# Reshaping a nanobody's loops against a PNPOx-like protein

The target is a pyridoxamine 5'-phosphate oxidase putative domain-containing protein from Gammaproteobacteria, and the chain used here may be just one domain of it. The binder is a nanobody, a single antibody domain that grips mainly with three loops: CDR1, CDR2 and CDR3. Residues in both proteins are numbered sequentially along the chains shown.

Target sequence: MSEMLSIDRLRAESARFGTSPYLLTQGNDGRPHAVAVSIEWQGDRILTRTGTRSVANADARPLLSLLWPPIEAGGYSLIVDGDGCVIGSGADARISVTPTRGVLHRPDTSAASAARGCGSDCIPLLS

Starting nanobody: QVQLQESGGGLVQPGGSLRLSCAASGTELPILKMGWYRQAPGKERELVASITIDGRIDYAESVEGRFTISRDNVKNTLYLQMNSLKPEDTAMYYCRDEVFGSWGQGTQVTVSS

Predicted structure:
């Protein structure tokens, strides 16, 4: 697989979106939980600190996502799916995210998109 | 900072051909998605064709079958082969990095009737 579909490429592209995405976790009732977080990369993992609900969700249900909204209207969002692992405890708890999928996404209302039935414009970065 | 530079425009008779190029510089990474746009006087800039790094292509209906977009990821260069040119293809043609919105300065294509 070329270097274009790699965690190195994902890290490089995420830096252009900044360090303040939303962390998406799932509670026991199946309701998505979304909070803005600050992240940093450590090697191939993304680290973030967040509140007790997100930590509990990630501990119980480790499949989670990070979402960077578009920088400008009409631009792409960056969506990263990954496996979460809680590190530490109490006030020092962090979530370590190992990315498993990364994609740039935006709505696509062109006639070509409508014919394909997908309604979106996606560029993979990691799969 | 990514910089885009178009070339290959000019004056051509109806039915003729031109090949546009767009060189990307300021990055070692291949651009994820690039597009050609055009703007005729008094009209809005419109998408002509786009291509992703893995070769997924879209064309505007008005140019499909006549224009061919391609790219060279090693040279980080985008191309537009324009065949069967018509006077309505007359416009300033622009190259764009679709993900981050960078534009080139444009190259003029004029199809004389």
């Amino acid at each position: 697989m070329s270097e274009m579909l790699s965690i190195d490429r994902l890290r490089a592209e995420s830096a252009r979106f900044g360090t303040s995405p939303y962390l998406l976790t799932q509670g026991n009732d199946g309701r998505p939980h979304a909070v803005a977080v600050s992240i940093e990369w450590q090697g191939d993992r993304i680290l973030t600190r967040t509140g007790t609900r997100s930590v509990a969700n990630a501990d119980a249900r480790p499949l989670l996502s990070l979402l960077w909204p578009p920088i400008e209207a009409g631009g792409y969002s960056l969506i990263v799916d990954g496996d979460g692992c809680v590190i530490g405890s109490g006030a020092d708890a962090r979530i370590s995210v190992t990315p498993t999928r990364g994609v740039l996404h935006r709505p696509d209302t062109s006639a070509a998109s409508a014919a394909r039935g997908c309604g979106s414009d996606c560029i993979p970065l990691l799969s | 900072q990514v910089q885009l530079q178009e070339s290959g425009g000019g004056l051509v008779q109806p039915g003729g051909s031109l090949r546009l190029s767009c060189a990307a510089s300021g990055t070692e990474l291949p651009i994820l998605k690039m597009g050609w746009y055009r703007q005729a006087p008094g009209k809005e800039r419109e998408l002509v064709a786009s291509i992703t790094i893995d070769g997924r292509i879209d064309y505007a209906e008005s140019v499909e079958g006549r224009f061919t977009i391609s790219r060279d990821n090693v040279k980080n260069t985008l191309y537009l082969q324009m065949n069967s040119l018509k006077p309505e293809d007359t416009a300033m043609y622009y190259c764009r990095d679709e993900v981050f919105g960078s534009w080139g300065q444009g190259t003029q294509v004029t199809v004389s009737s």

The starting design uses all three loops. In CDR1, the binder's Leu29 and Leu32 lie against the target's Arg9, and Leu32 also reaches Glu13, Ile123 and Leu125. The backbone of the binder's Pro30 hydrogen-bonds to Arg9. The binder's Lys33 pairs with the target's Asp121 and hydrogen-bonds to Tyr76, but sits near the positive Arg106. In CDR2, Ile53 touches the target's Met4 and Asp58 forms a salt bridge with Arg116. In CDR3, Val99 rests on the target's Tyr76 and Leu104, while Phe100 covers Arg16 and Phe17.

The structures and the verdicts are all computed, taken from how a structure prediction model scores each interface, and none has been measured. Each round changes the best design so far, "the baseline", and a mutation is kept only if the prediction improves.

## 1. V99G + F100Y

Is V99G + F100Y predicted to hurt or help the nanobody's binding to the target? Both mutations fall in CDR3, where Val99 touches the target's Tyr76 and Leu104, and Phe100 touches Arg16 and Phe17.

It hurts, by a large margin in the prediction, so the baseline stays as it was. The model gives no trustworthy placement for either new residue. One likely factor is that glycine has no side chain to cover the target's Tyr76 and Leu104, but the two changes can't be separated.

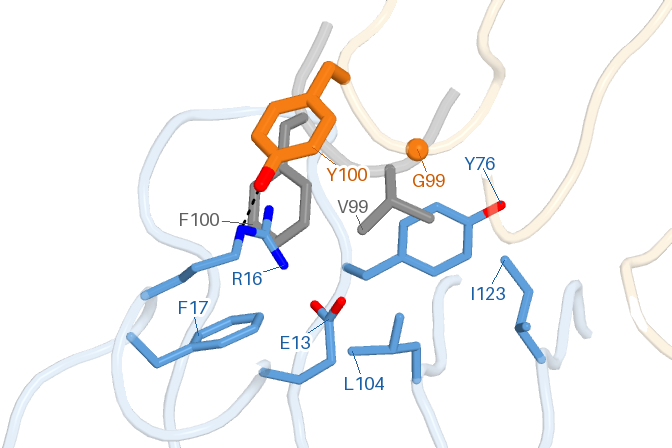
V99G + F100Y, with the old side chains in gray, the new ones in orange and the target's Arg16, Phe17, Tyr76 and Leu104 among the residues in blue. Here and below, any dashes link polar atoms that lie close in one sampled model; the discussion ignores those that don't recur across predictions.

## 2. I53L

Ile53, in CDR2, rests on the target's Met4. If there is budget only for variants with better predicted binding, does I53L qualify?

It doesn't; predicted binding is flat, and the baseline is unchanged. Leu53 still rests on Met4, and elsewhere the binder's Asp97 picks up a salt bridge with the target's Arg16. Leucine and isoleucine are equally greasy and the same size, which probably explains why so little changes.

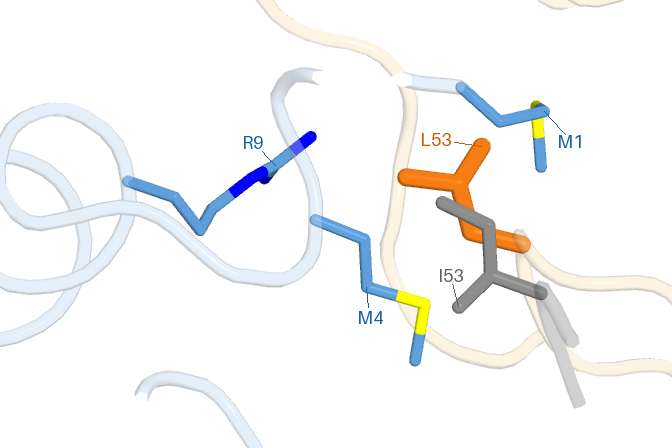
I53L beside the target's Met1, Met4 and Arg9.

## 3. L29F + D54K

Here Leu29 of CDR1, which lies on the target's Arg9, changes together with Asp54 of CDR2, which only grazes Met4 and Pro124. Is L29F + D54K harmful or helpful to predicted binding?

Neither, apparently, so the baseline carries on. Phe29 keeps Arg9 and adds the target's Ala12, while Lys54 makes no lasting contact. The larger ring probably accounts for the extra reach, but that reach brings no predicted gain in this pairing.

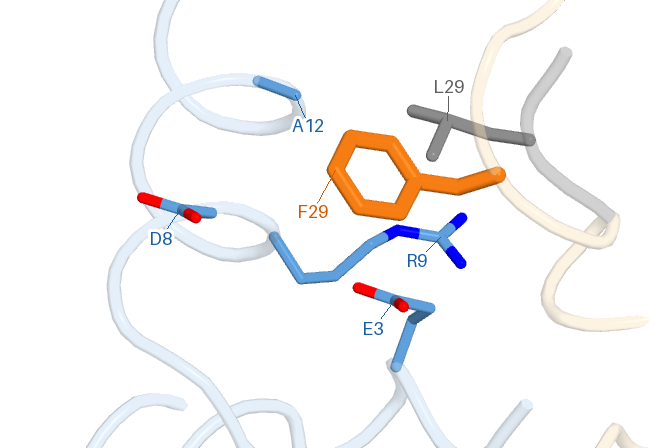
L29F near the target's Glu3, Asp8, Arg9 and Ala12.

## 4. P30E + L32W

Does P30E + L32W hurt or help predicted binding to the target? In the baseline, Pro30's backbone hydrogen-bonds to the target's Arg9, and Leu32 nestles among Arg9, Glu13, Ile123 and Leu125.

It hurts, and the baseline stays. Neither new residue is placed with any confidence, so the contacts can't say why. Tryptophan's bulk at position 32 is one possible cause, but the glutamate at 30 could be just as responsible.

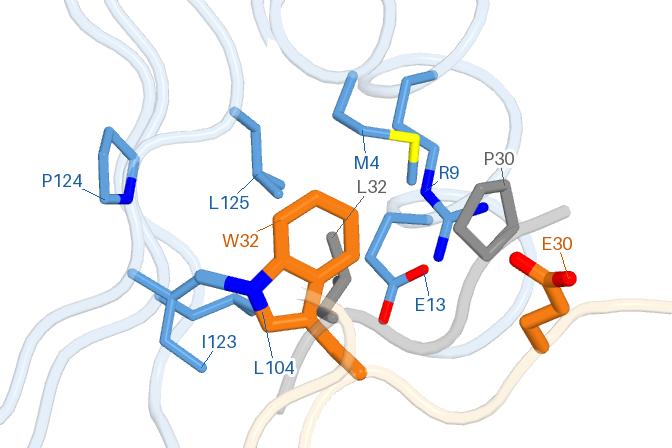
P30E + L32W around the target's Arg9, Glu13, Ile123 and Leu125.

## 5. L32K

This round changes position 32 alone. Leu32 still touches the target's Arg9, Glu13, Ile123 and Leu125. With room only for variants that improve predicted binding, does L32K qualify?

It doesn't; predicted binding falls a long way, and the leucine stays. The model offers no reliable position for Lys32. The likely problem is charge: lysine brings a positive group to a spot lined by greasy Ile123 and Leu125 and by Arg9, which is itself positive.

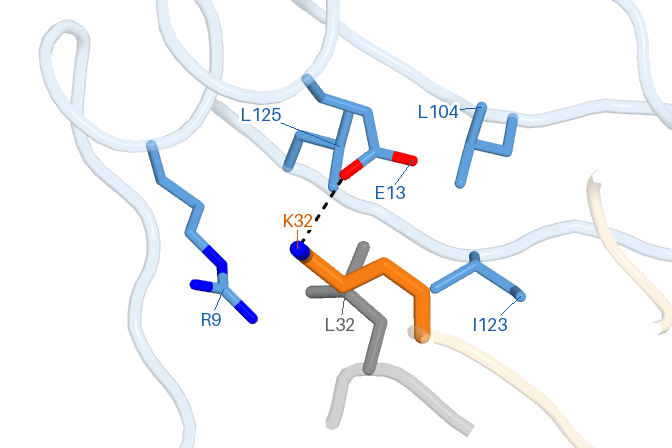
L32K facing the target's Arg9, Glu13, Leu104, Ile123 and Leu125.

## 6. F100L

Phe100, in CDR3, covers the target's Arg16 and Phe17. Is F100L harmful or helpful, as the model sees it?

Helpful, apparently, and by a clear step, so Leu100 joins the baseline. It keeps Arg16 and Phe17, adds Ile71, and forms a backbone-to-backbone hydrogen bond with the target's Glu72. Nearby, the binder's Arg96 now hydrogen-bonds to the backbone of Ala73 and lies on Gly74. Some contacts go: Leu32 leaves Leu125 and Val99 leaves Tyr76. A smaller greasy side chain may let the loop settle closer here.

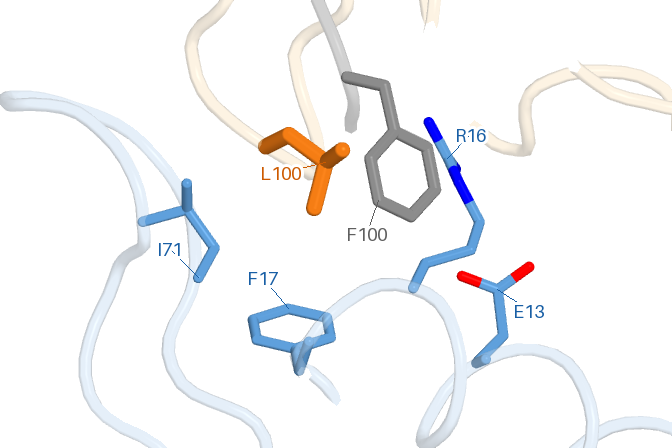
F100L against the target's Glu13, Arg16, Phe17 and Ile71.

## 7. R96M

Does R96M hurt or help predicted binding? The binder's Arg96 hydrogen-bonds to the backbone of the target's Ala73 and lies on Gly74, but it also sits near the positive Arg106.

It does neither, and the baseline keeps its arginine. Met96 only grazes Gly74. Losing the hydrogen bond while also losing a nearby like charge may roughly cancel out.

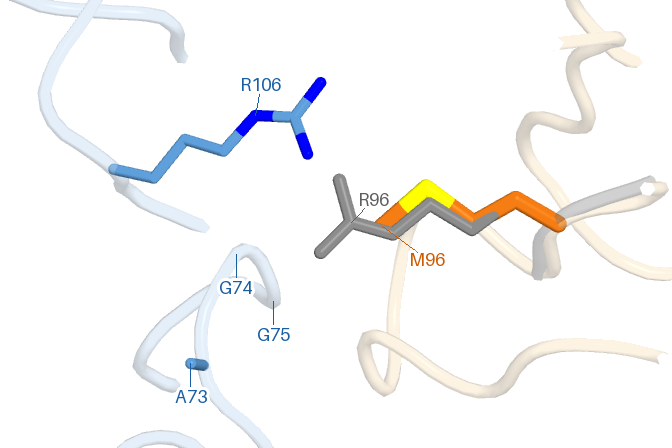
R96M near the target's Ala73, Gly74, Gly75 and Arg106.

## 8. L32F + R96F

Now Arg96, with the same contacts as in the last round, changes alongside Leu32, which in this baseline touches the target's Met4, Arg9 and Glu13. Does L32F + R96F qualify for a budget reserved for improved predicted binding?

It doesn't; predicted binding goes down, and neither mutation is kept. Phe32 gains Leu104, Ile123 and Leu125, though it leaves Met4. Phe96 finds no stable partner, and the backbone bond between the binder's Leu100 and the target's Glu72 disappears. More greasy contact at 32 evidently isn't enough, and the pair can't be split to assign blame.

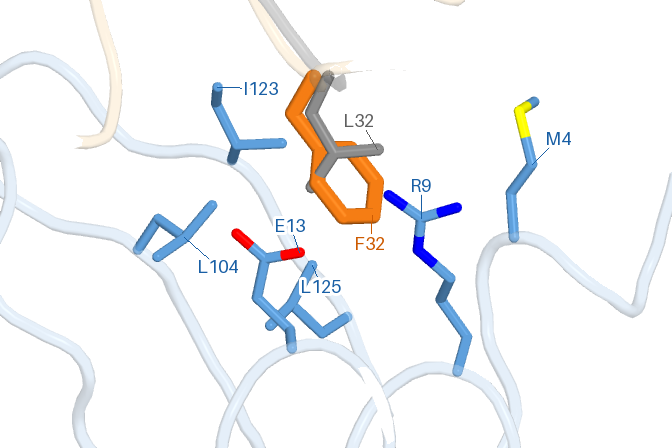
L32F among the target's Met4, Arg9, Glu13, Leu104, Ile123 and Leu125.

## 9. E98K

The binder's Glu98, in CDR3, forms a salt bridge with the target's Arg106. Is E98K harmful or helpful to predicted binding?

Harmful, apparently, and severely so; the glutamate stays in the baseline. Lys98 merely brushes Tyr76, and the binder's Arg96 pulls away from Gly74. The probable reason is charge: an attraction to Arg106 has been swapped for a repulsion.

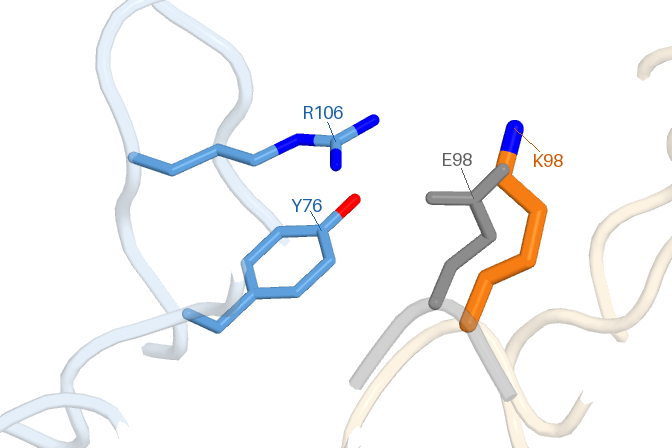
E98K beside the target's Tyr76 and Arg106.

## 10. E98I

The same residue, still paired with the target's Arg106, now gets a greasy replacement. Would E98I hurt or help the nanobody's predicted binding?

It hurts, though less than lysine does, and the baseline holds. Ile98 makes only light contact with Tyr76 and Arg106. The binder's Arg96 also loses Ala73 and Gly74, while Leu32 and Val99 regain Leu125 and Tyr76. In this version of the interface, losing the charge pair is the likely cost.

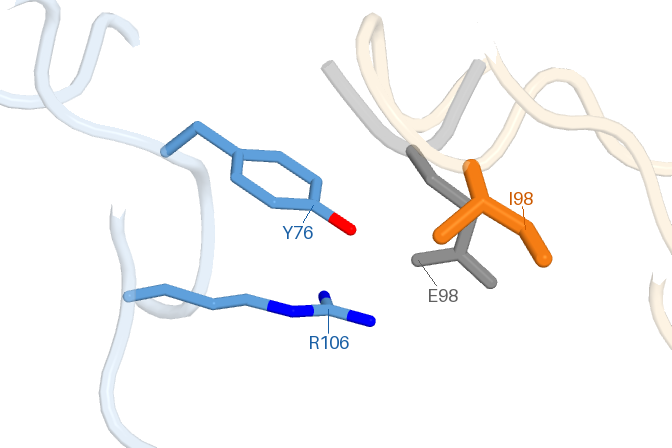
E98I beside the target's Tyr76 and Arg106.

## 11. L29Y + I53F

Two greasy residues become aromatic: Leu29, which rests on the target's Arg9, and Ile53, which rests on Met4. Does L29Y + I53F earn a place among variants with improved predicted binding?

It qualifies; predicted binding goes up, and both mutations join the baseline. Tyr29 touches Arg9 and Ala12, while Phe53 so far only skims the target's Glu3. Phenylalanine at 29 made the same two contacts in round 3 without a gain, so those contacts alone don't explain the result. Nor can the credit be divided between the two mutations.

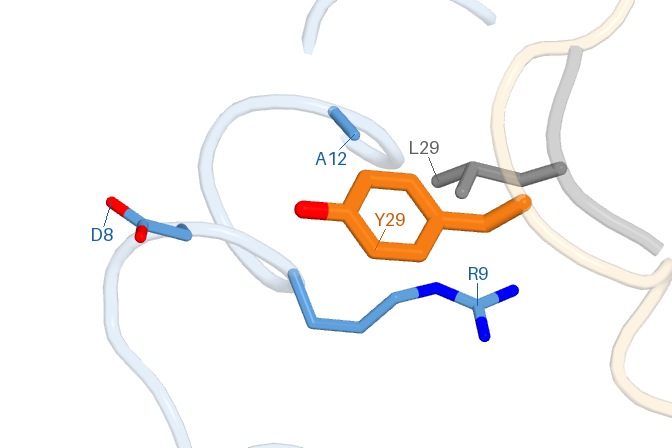
L29Y near the target's Asp8, Arg9 and Ala12.

## 12. L32P

Leu32 now touches the target's Arg9, Glu13, Leu104 and Leu125. Is L32P harmful or helpful, by the model's reckoning?

Helpful, apparently, and Pro32 enters the baseline. It touches Glu13, Leu104, Ile123 and Leu125, giving up Arg9. Its neighbors gain: the binder's Tyr29 reaches Asp8, Thr52 reaches Ile123 and Phe53 reaches Arg9. In exchange, the salt bridge between the binder's Glu98 and the target's Arg106 goes, as does Arg96's bond to Ala73. Proline is compact, which may leave more room for the surrounding side chains.

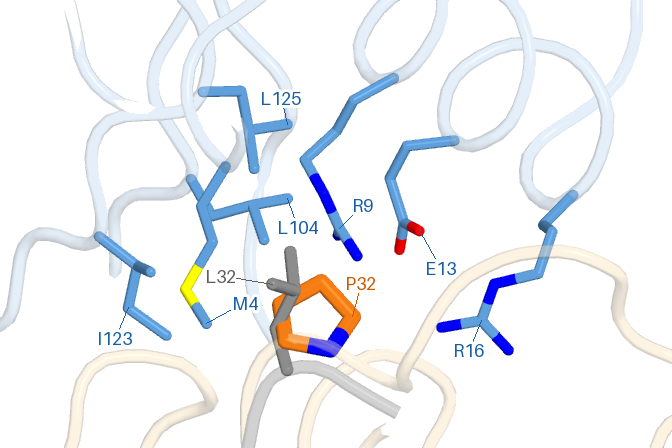
L32P with the target's Arg9, Glu13, Leu104, Ile123 and Leu125.

## 13. K33H + E98I

Does K33H + E98I hurt or help predicted binding? The binder's Lys33 hydrogen-bonds to the target's Tyr76, touches Ile123 and pairs with Asp121, but lies near the positive Arg106. Glu98 by now has only faint contact with Tyr76 and Arg106.

It helps, and both mutations are carried forward. His33 keeps Tyr76 and Ile123, and the binder's Arg56 takes over the salt bridge to Asp121. Ile98 touches as lightly as the glutamate did. Histidine is usually less charged than lysine, so easing the crowding of positive charge around Arg106 is a reasonable guess. E98I lowered the prediction in round 10, but there it broke a salt bridge that this baseline had already lost.

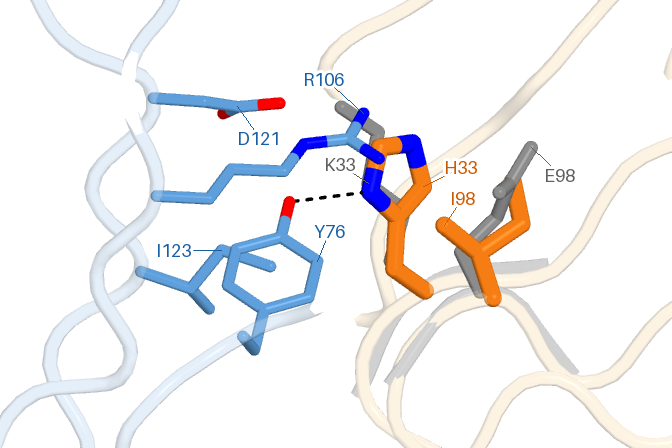
K33H + E98I around the target's Tyr76, Arg106, Asp121 and Ile123.

## 14. Y29M + P32I

Tyr29 touches the target's Asp8, Arg9 and Ala12; Pro32 touches Glu13, Leu104 and Ile123. Does Y29M + P32I meet a budget that admits only better predicted binders?

It doesn't; predicted binding goes down, and the baseline keeps Tyr29 and Pro32. Met29 loses Asp8. Ile32 actually touches more, adding Arg9 and Leu125, but the binder's Thr52 lets go of Ile123 and Phe53 lets go of Leu125. The bulkier residue at 32 may be disturbing its neighbors, though the methionine could share the blame.

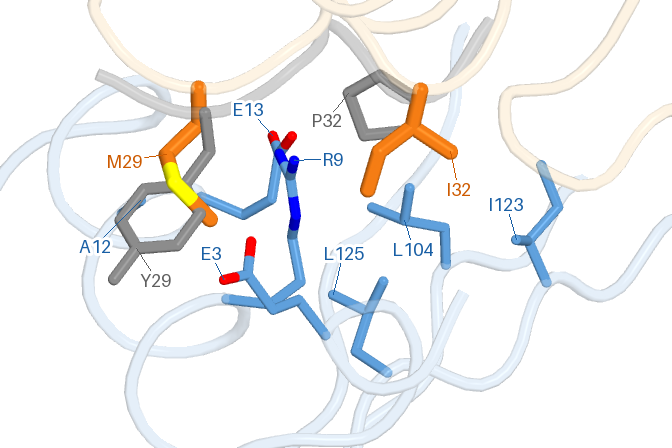
Y29M + P32I among the target's Arg9, Ala12, Glu13, Leu104, Ile123 and Leu125.

## 15. P32L + I98E

This round puts back two residues from the starting design. Pro32 touches the target's Glu13, Leu104 and Ile123, and Ile98 grazes Tyr76 and Arg106. Is P32L + I98E harmful or helpful to predicted binding?

Harmful, apparently, and by a wide margin, so the baseline stands. Glu98 does recover its salt bridge with Arg106. Leu32, however, gives up Glu13 and Leu104, and the binder's Phe53 loses Arg9 and Leu125. The regained charge pair evidently doesn't make up for the rest.

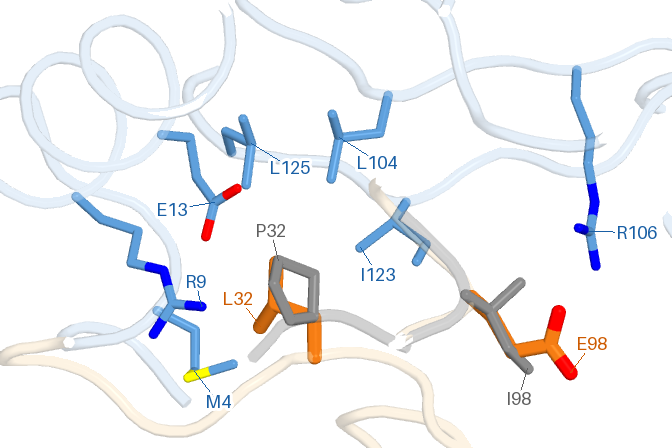
P32L + I98E near the target's Met4, Arg9, Arg106, Ile123 and Leu125.

## 16. D97G + V99I

Does D97G + V99I hurt or help the nanobody's predicted hold on the target? The binder's Asp97 forms a salt bridge with Arg16, and Val99 touches Phe17, Tyr76 and Leu104.

It hurts badly, and the baseline is untouched. Neither new residue has a dependable placement. Glycine can't form the salt bridge to Arg16, which is a likely part of the loss, but the effect of the isoleucine is unknown.

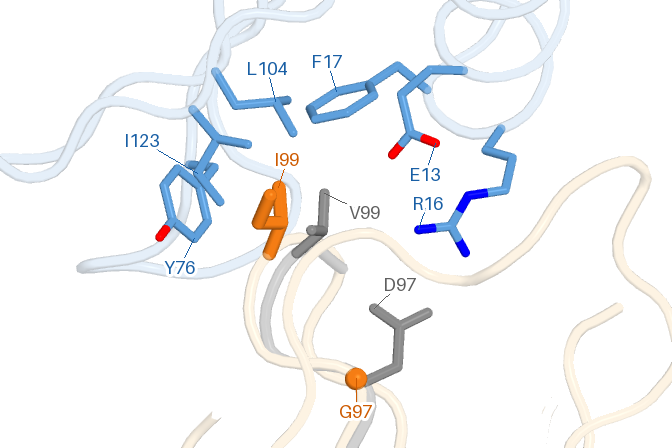
D97G + V99I laid onto the earlier design's pose, with the target's Arg16, Phe17, Tyr76 and Leu104.

## 17. G101Y

Gly101, near the end of CDR3, just grazes the target's Glu72. If only improved predicted binding is worth paying for, does G101Y qualify?

It doesn't; predicted binding drops, and the glycine stays. Tyr101 does find partners, resting on Glu72 and hydrogen-bonding to the backbone of Ala73. But the binder's Arg96 loses its salt bridge with Glu72, and trading that charge pair for the new contacts may be the cost.

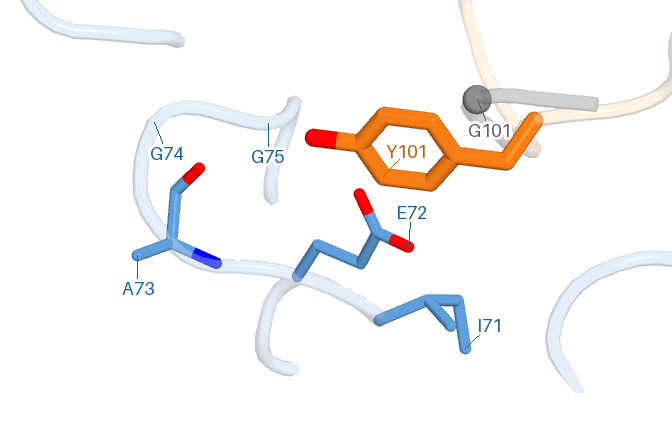
G101Y beside the target's Ile71, Glu72, Ala73, Gly74 and Gly75.

## 18. D97S + I98M

Asp97 again holds the target's Arg16 by a salt bridge, and Ile98 brushes Tyr76 and Arg106. Is D97S + I98M harmful or helpful in the model's view?

Harmful, apparently, and heavily; the baseline remains. Ser97 has no lasting contact, while Met98 touches the same residues as lightly as before. The binder's Gly26 and Thr27 now hydrogen-bond to Arg16, yet the prediction still falls. Loss of the negative charge facing Arg16 is the likeliest reason.

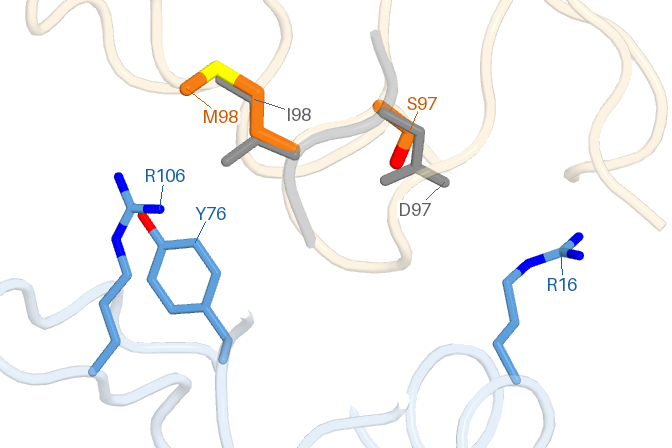
D97S + I98M near the target's Arg16, Tyr76 and Arg106.

## 19. P32I + L100Y

Would P32I + L100Y hurt or help predicted binding? Pro32 touches the target's Glu13, Leu104 and Ile123, while Leu100 covers Arg16 and Phe17.

It hurts, again by a large margin, and neither mutation is kept. On paper the new contacts look generous: Ile32 adds Arg9 and Leu125, and Tyr100 adds Ile71 and hydrogen bonds to Glu13. The binder's Tyr29 loses Asp8 and Thr52 loses Ile123, but those small losses don't clearly explain so large a fall.

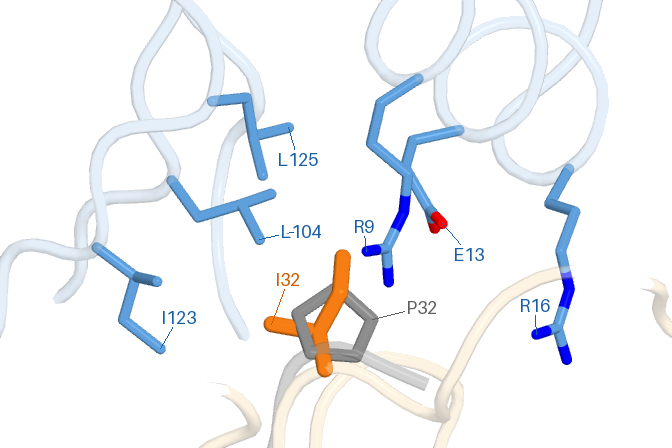
P32I with the target's Arg9, Glu13, Arg16, Leu104, Ile123 and Leu125.

## The design that comes out on top

The best design is the baseline set in round 13. It carries L29Y, L32P, K33H, I53F, E98I and F100L, and is predicted to bind far better than the start.

Final nanobody: QVQLQESGGGLVQPGGSLRLSCAASGTEYPIPHMGWYRQAPGKERELVASITFDGRIDYAESVEGRFTISRDNVKNTLYLQMNSLKPEDTAMYYCRDIVLGSWGQGTQVTVSS

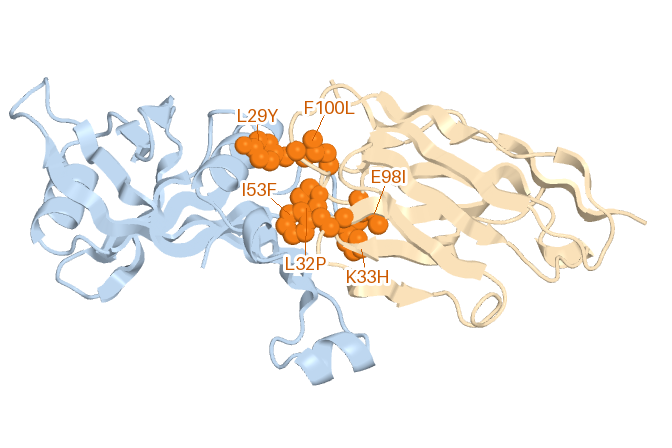
The whole final complex, with the target in pale blue, the binder in pale orange and the side chains that differ from the start as orange spheres.

## What this target wants from a binder

In CDR1, the predictions favor a compact proline at position 32, facing the target's Glu13, Leu104 and Ile123. Lysine fails there on its own. Larger greasy or aromatic residues also fare worse, though each was tried with a partner mutation. Tyrosine at 29 and phenylalanine at 53 arrived together, and in the final model they cover Arg9 along with its neighbors. Histidine at 33 keeps Tyr76 and Ile123 without adding a full positive charge near Arg106, but its gain is shared with E98I.

In CDR3, the predictions favor leucine at 100, against Arg16 and Phe17. Tyrosine there appears only in losing pairs. A negative residue at 97 seems valuable opposite Arg16, since both pairs that remove it fall far. Valine at 99 fills the space by Phe17, Tyr76 and Leu104, and both pairs that change it also fall far. Position 98 depends on its surroundings: glutamate matters while it is paired with Arg106, isoleucine is accepted once that pair has gone, and lysine is best avoided. Glycine at 101 is better left small.

The broader lesson is that this site is rich in arginines, so added positive charge is risky and well-placed negative charge is useful. Counting contacts is a poor guide, because several variants touch more of the target and are still predicted to bind less well. What the predictions favor is a side chain that fits its spot and leaves its neighbors in place.